# Editing a minibinder against a Flavobacterium LEA-2 domain protein

The target was the late embryogenesis abundant protein LEA-2 subgroup domain-containing protein from Flavobacterium, possibly a single domain of it.

Target sequence: MKTVLKVVGVAALATTLFAFKKKNDYTKVINEMDFKPDNISNVRLNGPQVLFDLAVRFTNRTDIDFDVFTAGVISLKKIRVFINNTYIGEANSNMTEISIPAYSSIVVQKILVASPMLQVLSELTTFENLNDFKNIKLEVVVEALGEVYVLEQPLQL

Starting minibinder: SRVEEDFDIVVKRTGAFPDPETRAEFKRLVVESAAELRAEGKSEDQITVRALIQMAKLIEEAAQ

The predicted pose of the binder on its target:
Amino acid sequence: MKTVLKVVGVAALATTLFAFKKKNDYTKVINEMDFKPDNISNVRLNGPQVLFDLAVRFTNRTDIDFDVFTAGVISLKKIRVFINNTYIGEANSNMTEISIPAYSSIVVQKILVASPMLQVLSELTTFENLNDFKNIKLEVVVEALGEVYVLEQPLQL
Amino acid sequence: SRVEEDFDIVVKRTGAFPDPETRAEFKRLVVESAAELRAEGKSEDQITVRALIQMAKLIEEAAQ
Repeated sequence: MKTVLKVVGVAALATTLFAFKKKNDYTKVINEMDFKPDNISNVRLNGPQVLFDLAVRFTNRTDIDFDVFTAGVISLKKIRVFINNTYIGEANSNMTEISIPAYSSIVVQKILVASPMLQVLSELTTFENLNDFKNIKLEVVVEALGEVYVLEQPLQL
Repeated sequence: SRVEEDFDIVVKRTGAFPDPETRAEFKRLVVESAAELRAEGKSEDQITVRALIQMAKLIEEAAQ
């Protein structure tokens, strides 16, 4: 009986330490994650809104593999889009299947963004073409292990 | 054309170019610019964005 209780106690402790290690690893990856706009496509007008598809490049700058196959543990919740430091719109998501190996990048495609037409038009006067990403900033909201992280792209010079 | 429809939507939503003669001339300019870009081999996405940029600049200019 004592041996069985000791084995169960060790297994519970090992499980707890593994969970702490996973949380620490993911926190490090998220805090060191790079992201930037990769492409804007399928621009169209829909009533009072401009709709477009955004592709975002995520870069894992750590030696830790970032694996989000565990449903509901880690999810990409939202991407907020800014032009000339003005909020123009957001994409809402609950994507839970993002995997970014150590020191690697992935591109998340076809993120639908909807923005008020008046807002977009007022910011476009400084643009010369579609590929002018220098004035576009992203804010990414990730939920991981019960905590919410808000990451801002423009501080990643 | 897609650009013509987009121009009409922008006018409707912004109230821009209340003078019909000015509106017609600006619509013609935007449509011509789009046709030139298409002849250069630009994609429809590129043409749509460039047309919207042109419309935004015309709206700004007309407001001065």

All structures and binding effects described here were computed, and none was measured.

Variant 1. Ile9Arg was expected to hurt binding badly compared with the starting design, which served as the current lead. Ile9, in the binder's first helix, had rested against Leu45 on a target strand. With arginine there, the complex could not be modelled reliably. A charged group is costly to shield from water, so it probably made a poor partner for leucine. The edit was dropped.

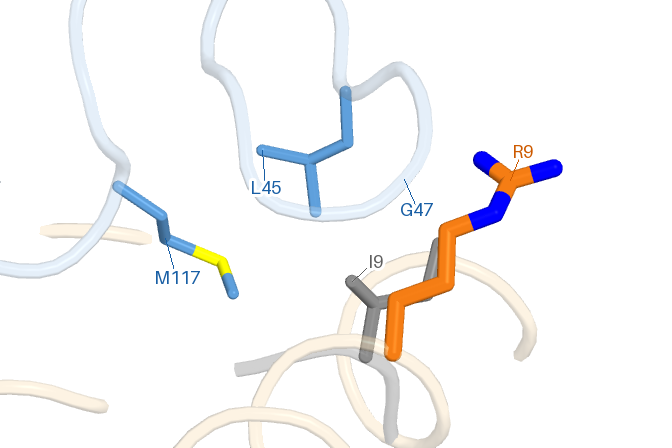
Ile9Arg is shown near the target's Leu45, Gly47 and Met117, with the old side chain gray, the new one orange and target residues blue. Dashes in these pictures mark polar contacts in a single prediction; some don't hold up in repeat predictions, and the text doesn't count them.

Variant 2. Arg2Asp was also expected to do severe harm, and it was set aside. The binder's Arg2, at the start of helix 1, had formed a hydrogen bond to the backbone of Val43 in a target loop. The variant had no dependable binding arrangement. Arginine can reach far and donate to a backbone carbonyl, whereas aspartate is short and normally only accepts hydrogen bonds, which may explain the loss.

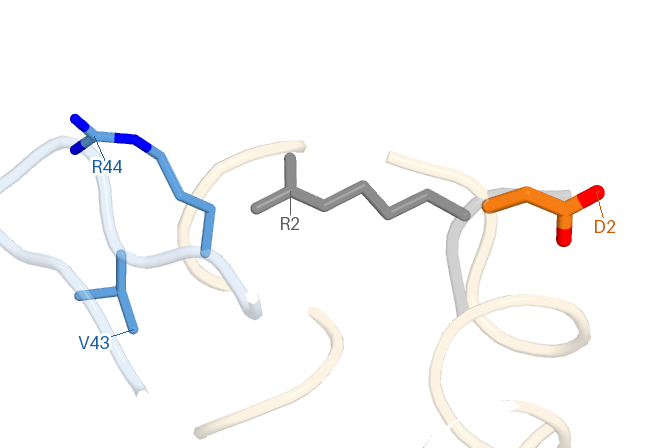
Arg2Asp is laid onto the earlier design's pose beside the target's Val43 and Arg44.

Variant 3. For Asp6Arg, the expected result was a large loss of binding. Asp6 had lain against the target's Leu45 from helix 1, and after the edit the binder's placement became uncertain. Arginine added length and reversed the charge close to the target's Arg44, so crowding or repulsion was plausible, although Asp6 had shown no salt bridge. The current lead kept its aspartate.

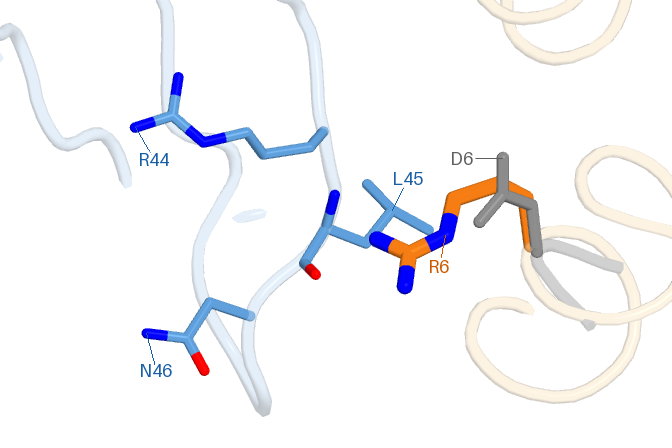
Asp6Arg is overlaid on the earlier design's pose, with target residues Arg44, Leu45 and Asn46.

Variant 4. Ile9Leu was expected to hurt binding and was not kept. Leucine preserved the contact with the target's Leu45 and also reached Met117. Elsewhere, the binder's Val10 gained contact with Met117, and its Asp45 gained a hydrogen bond to the target's Val43 backbone. These additions did not explain the decline. Isoleucine branches closer to the backbone than leucine does, and that shape may simply have fitted better.

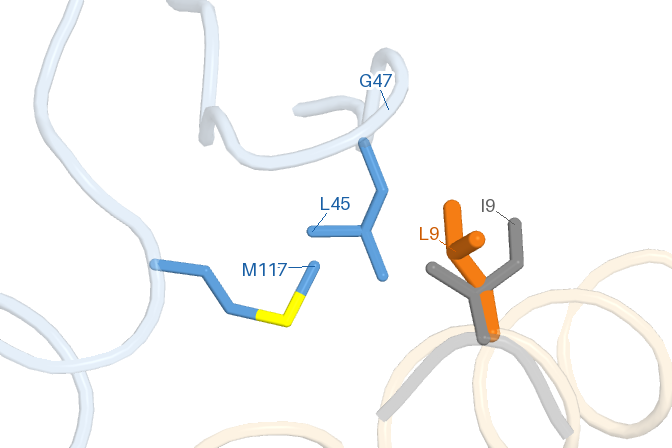
Ile9Leu appears with Leu45, Gly47 and Met117 of the target.

Variant 5. Lys57Arg was expected to hurt binding greatly. Lys57, in the binder's third helix, had leaned on Thr125 in a target helix, but the arginine version yielded no trustworthy model of the complex. Since both residues are positive, the difference presumably lay in shape or hydrogen-bond geometry, as arginine ends in a broad, flat group and lysine in a compact amine. Lysine stayed.

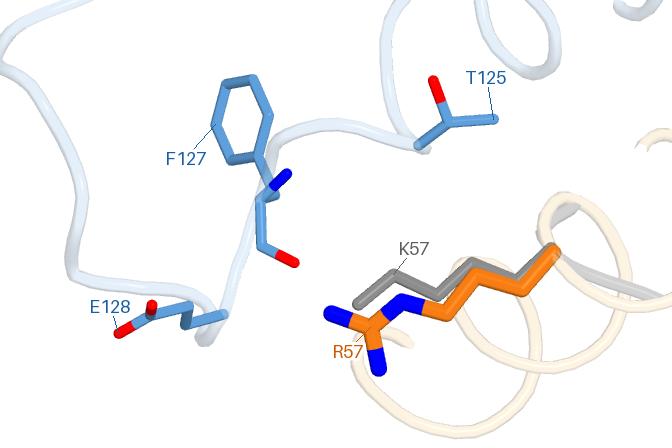
Lys57Arg is placed on the earlier design's pose near the target's Thr125, Phe127 and Glu128.

Variant 6. With Ile9Glu, binding was expected to suffer heavily. Glutamate replaced the binder's hydrocarbon contact with the target's Leu45, and no convincing complex emerged. Both charges had now fared far worse at this position, while leucine had cost less. That pattern suggested a need for a nonpolar side chain first and a particular shape second. Ile9 was retained.

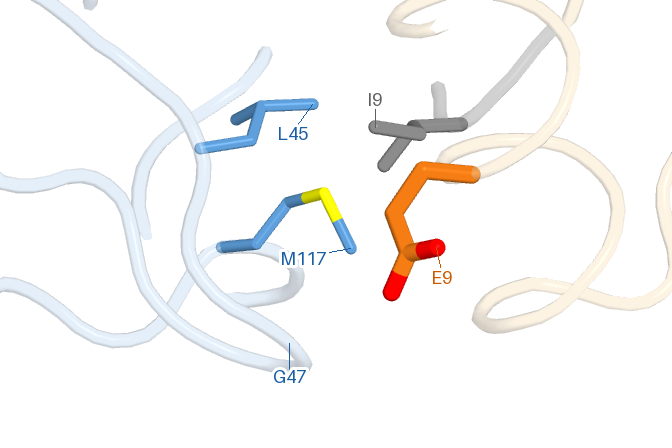
Ile9Glu is drawn alongside the target's Leu45, Gly47 and Met117.

Variant 7. Ile59Val was expected to hurt binding sharply, so the current lead was unchanged. The binder's Ile59, late in helix 3, had only grazed the target's Leu121, yet removing one carbon left the docking unresolved. So faint a contact could hardly account for this. Isoleucine may have helped hold the binder's own helices together, but that remained a guess.

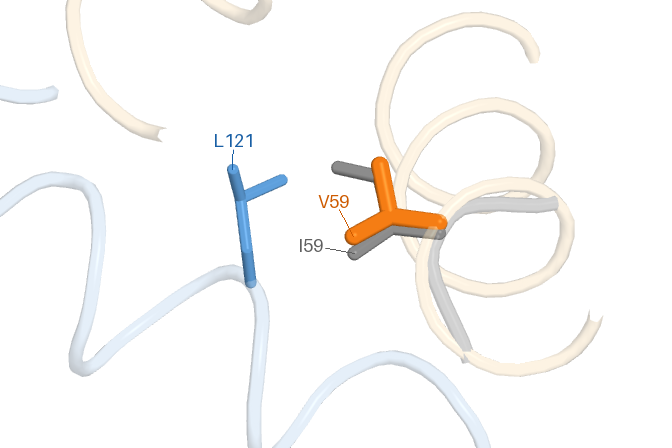
Ile59Val is superimposed on the earlier design's pose next to the target's Leu121.

Variant 8. The expected effect of Glu60Ala was a steep fall in binding. Glu60 had sat against the target's Thr125 near the end of helix 3, and the alanine variant could not be positioned with any certainty. Glutamate's carbon chain can cover a neighbor while its charged tip stays in water. Alanine was probably too short to do so, and it also removed a negative charge. The edit was discarded.

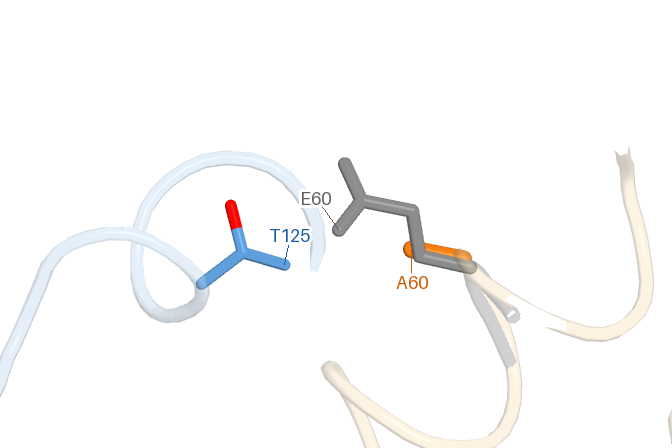
Glu60Ala is laid over the earlier design's pose with the target's Thr125.

Variant 9. Ala56Ser was expected to hurt, and it was not carried forward. Ala56 in helix 3 had nestled against the target's Leu121. Serine kept that contact and added a hydrogen bond to the Leu121 backbone, while the binder's Asp45 gained one to the Val43 backbone. However, the binder's Ile53 lost touch with the target's Phe127, and Lys57 with Thr125. Accommodating the hydroxyl may have shifted the helix, costing more in packing than the new bonds returned.

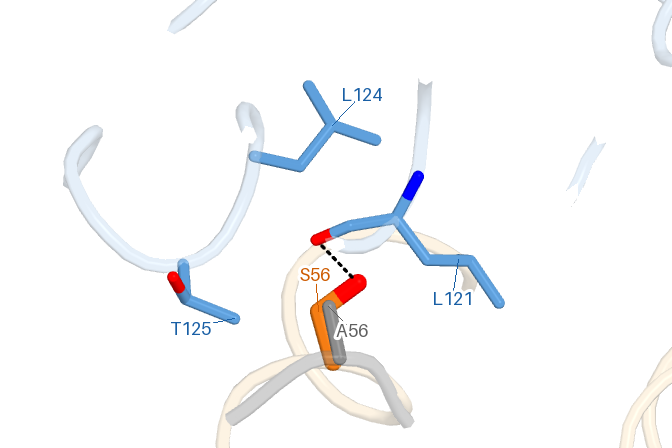
Ala56Ser is shown among target residues Leu121, Leu124 and Thr125.

Variant 10. Asp6Tyr was expected to hurt binding severely. Where the binder's aspartate had met the target's Leu45, tyrosine introduced a large aromatic ring, and the model no longer supported a definite placement. Like arginine, tyrosine was bulkier than aspartate and lacked its negative charge, so either difference could have been responsible. The variant was abandoned.

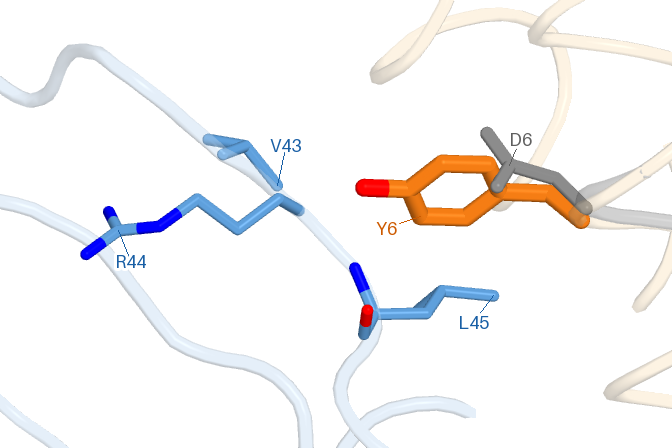
Asp6Tyr is set onto the earlier design's pose beside the target's Val43, Arg44 and Leu45.

Variant 11. A major loss of binding was expected from Asp6Leu. Leucine might have seemed a natural partner for the target's Leu45, but the binder's position was again poorly defined. With a basic, an aromatic and an aliphatic replacement all faring badly, the likeliest inference was that this spot favored a short, acidic side chain. Asp6 remained in the current lead.

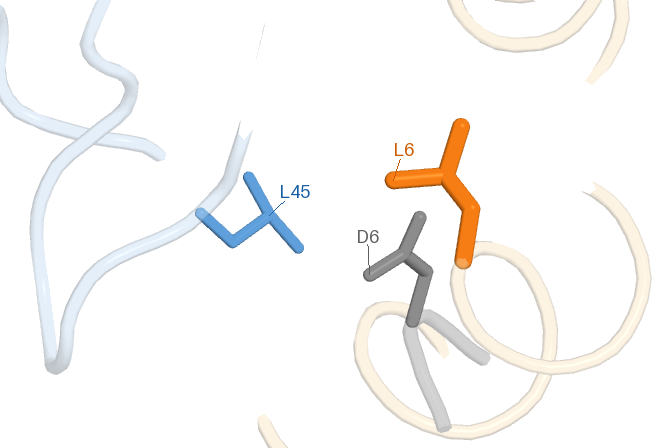
Asp6Leu is pictured with the target's Leu45.

Variant 12. Arg50Lys was expected to hurt binding. Arg50 in helix 3 had lain along Asn129 in a target loop, whereas lysine gave up that contact and only brushed Glu128. The binder's Val10 picked up contact with the target's Met117, evidently without compensating. Because the charge was preserved, arginine's reach and flat end group probably mattered, and it was kept.

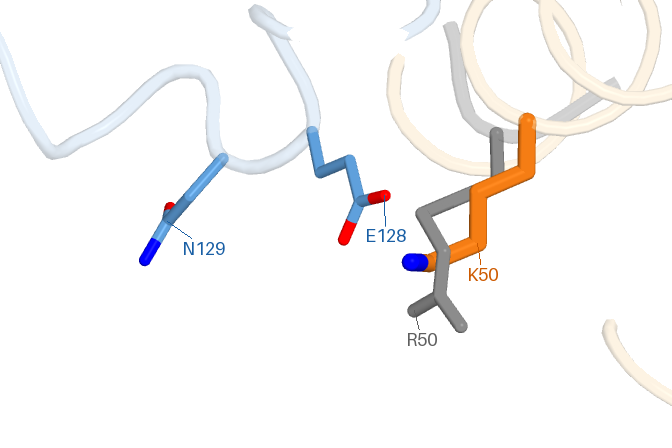
Arg50Lys is displayed near Glu128 and Asn129 of the target.

Variant 13. Binding was expected to be hurt badly by Ile53Thr. From the middle of helix 3, Ile53 had fitted against the target's Leu124, Phe127 and Asn129, where a helix gives way to a loop. No credible arrangement was found with threonine. Although branched like isoleucine, it is smaller and polar, so it likely left this largely greasy patch underfilled. The edit went no further.

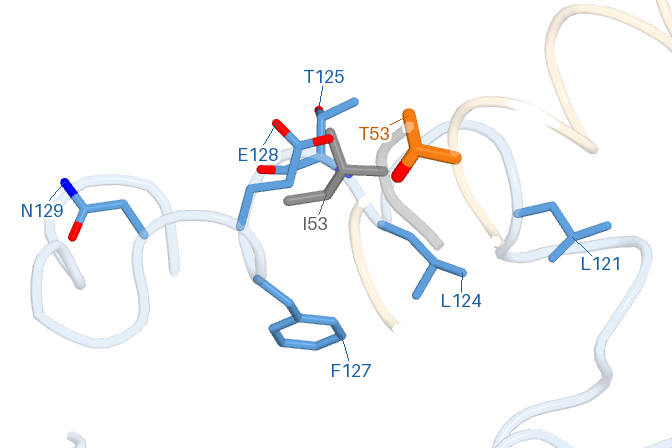
Ile53Thr is shown with the target's Leu121, Leu124, Thr125, Phe127, Glu128 and Asn129.

Variant 14. Val10Leu was expected to cause a large drop in binding and was passed over. The binder's Val10 had pressed against Leu121 on the target helix, and with leucine the two proteins had no reliable fit. Both side chains are nonpolar, which pointed to size or branching. The longer leucine may have held helix 1 too far from the target.

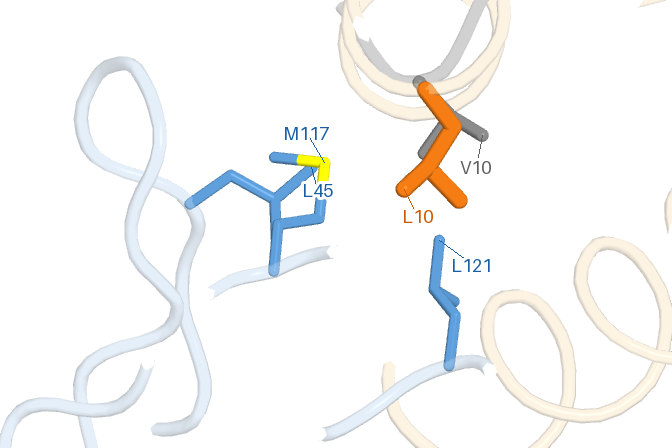
Val10Leu is overlaid on the earlier design's pose near the target's Leu45, Met117 and Leu121.

Variant 15. Thr14Glu was expected to hurt binding very substantially. Thr14, toward the end of helix 1, had touched the target's Leu118, while the glutamate variant gave only a doubtful model. Threonine offers a methyl group on a compact frame, and a longer, charged residue probably suited the leucine surface poorly. The current lead kept Thr14.

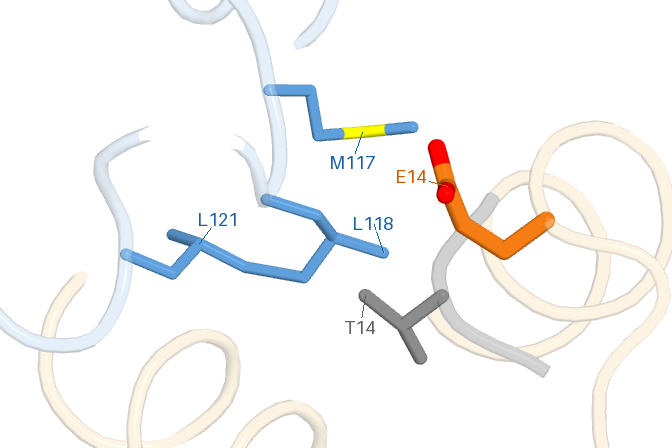
Thr14Glu appears beside target residues Met117, Leu118 and Leu121.

Variant 16. Gln46Glu was expected to help binding, and it became the current lead. The binder's Gln46, early in helix 3, had made no lasting contact with the target. Glutamate made only glancing contact with Asn129 and Leu130, too little to explain the gain. A negative charge near a helix's amino end often stabilizes it, so the benefit may have arisen within the binder.

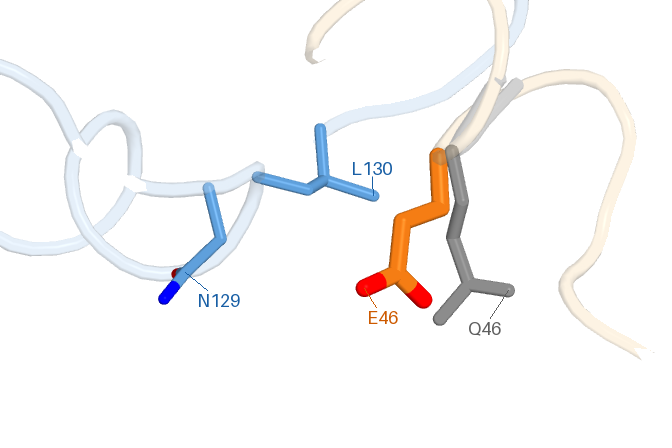
Gln46Glu is drawn with the target's Asn129 and Leu130.

Variant 17. Arg13Glu, added to the current lead carrying Gln46Glu, was expected to help further and was kept. Arg13 in helix 1 had rested on the target's loop residues Gly47 and Pro48 and on Met117, and glutamate met the same partners. The contacts therefore did not explain the improvement. The carbon chain of either residue could presumably supply the packing, with the shorter length or negative charge better suiting the surroundings.

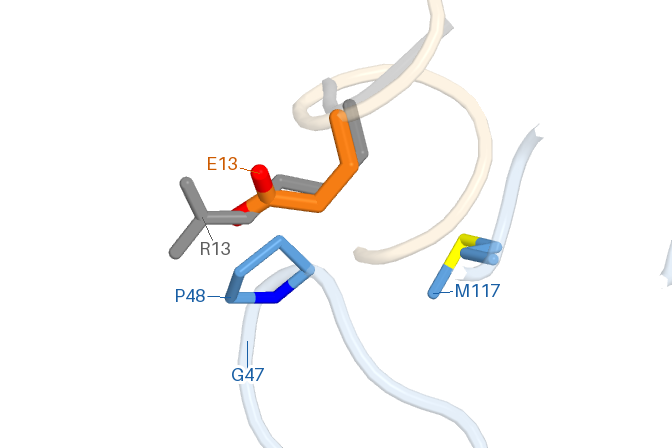
Arg13Glu is shown against the target's Gly47, Pro48 and Met117.

The best design overall was Arg13Glu + Gln46Glu, with predicted binding far better than the start's and a confidently modelled interface.

Final minibinder: SRVEEDFDIVVKETGAFPDPETRAEFKRLVVESAAELRAEGKSEDEITVRALIQMAKLIEEAAQ

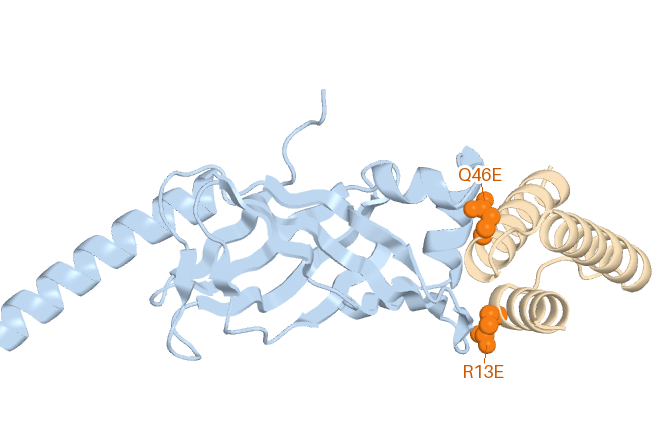
The whole final complex is shown with the target pale blue, the binder pale orange and the side chains that differ from the start as orange spheres.

Several unedited binder residues had different contacts in this final model. Lys57 formed a salt bridge with the target's Glu128 and a hydrogen bond to the Phe127 backbone. Val49 reached Phe133, Ile53 reached Glu128, Asp45 bonded to the Val43 backbone, and Val10 lay against Met117 instead of Leu121. These shifts could not be assigned to either edit alone.

For this target, the predictions favored closely fitted nonpolar side chains at the center of the interface: the binder's Ile9 against the target's Leu45, Val10 and Ala56 against the helix bearing Met117 and Leu121, and Ile53 against Leu124 and Phe127. The binder's Asp45, Thr48, Val49 and Leu52 also lined the interface, mainly along the target's Ser41 to Leu45, but were never varied. Around the center, the predictions favored a long hydrogen-bond donor in Arg2, a short acid in Asp6, a compact Thr14, and the particular shapes of Arg50, Lys57, Ile59 and Glu60. Glutamate was preferred at binder positions 13 and 46.

The changes to avoid, by the same predictions, were charge at binder positions 9 and 14, hydroxyls at 53 and 56, extra bulk at 6 and 10, and shortening at 2, 59 and 60. Even swaps between similar residues were expected to hurt, and an added contact or hydrogen bond was no guarantee of better predicted binding.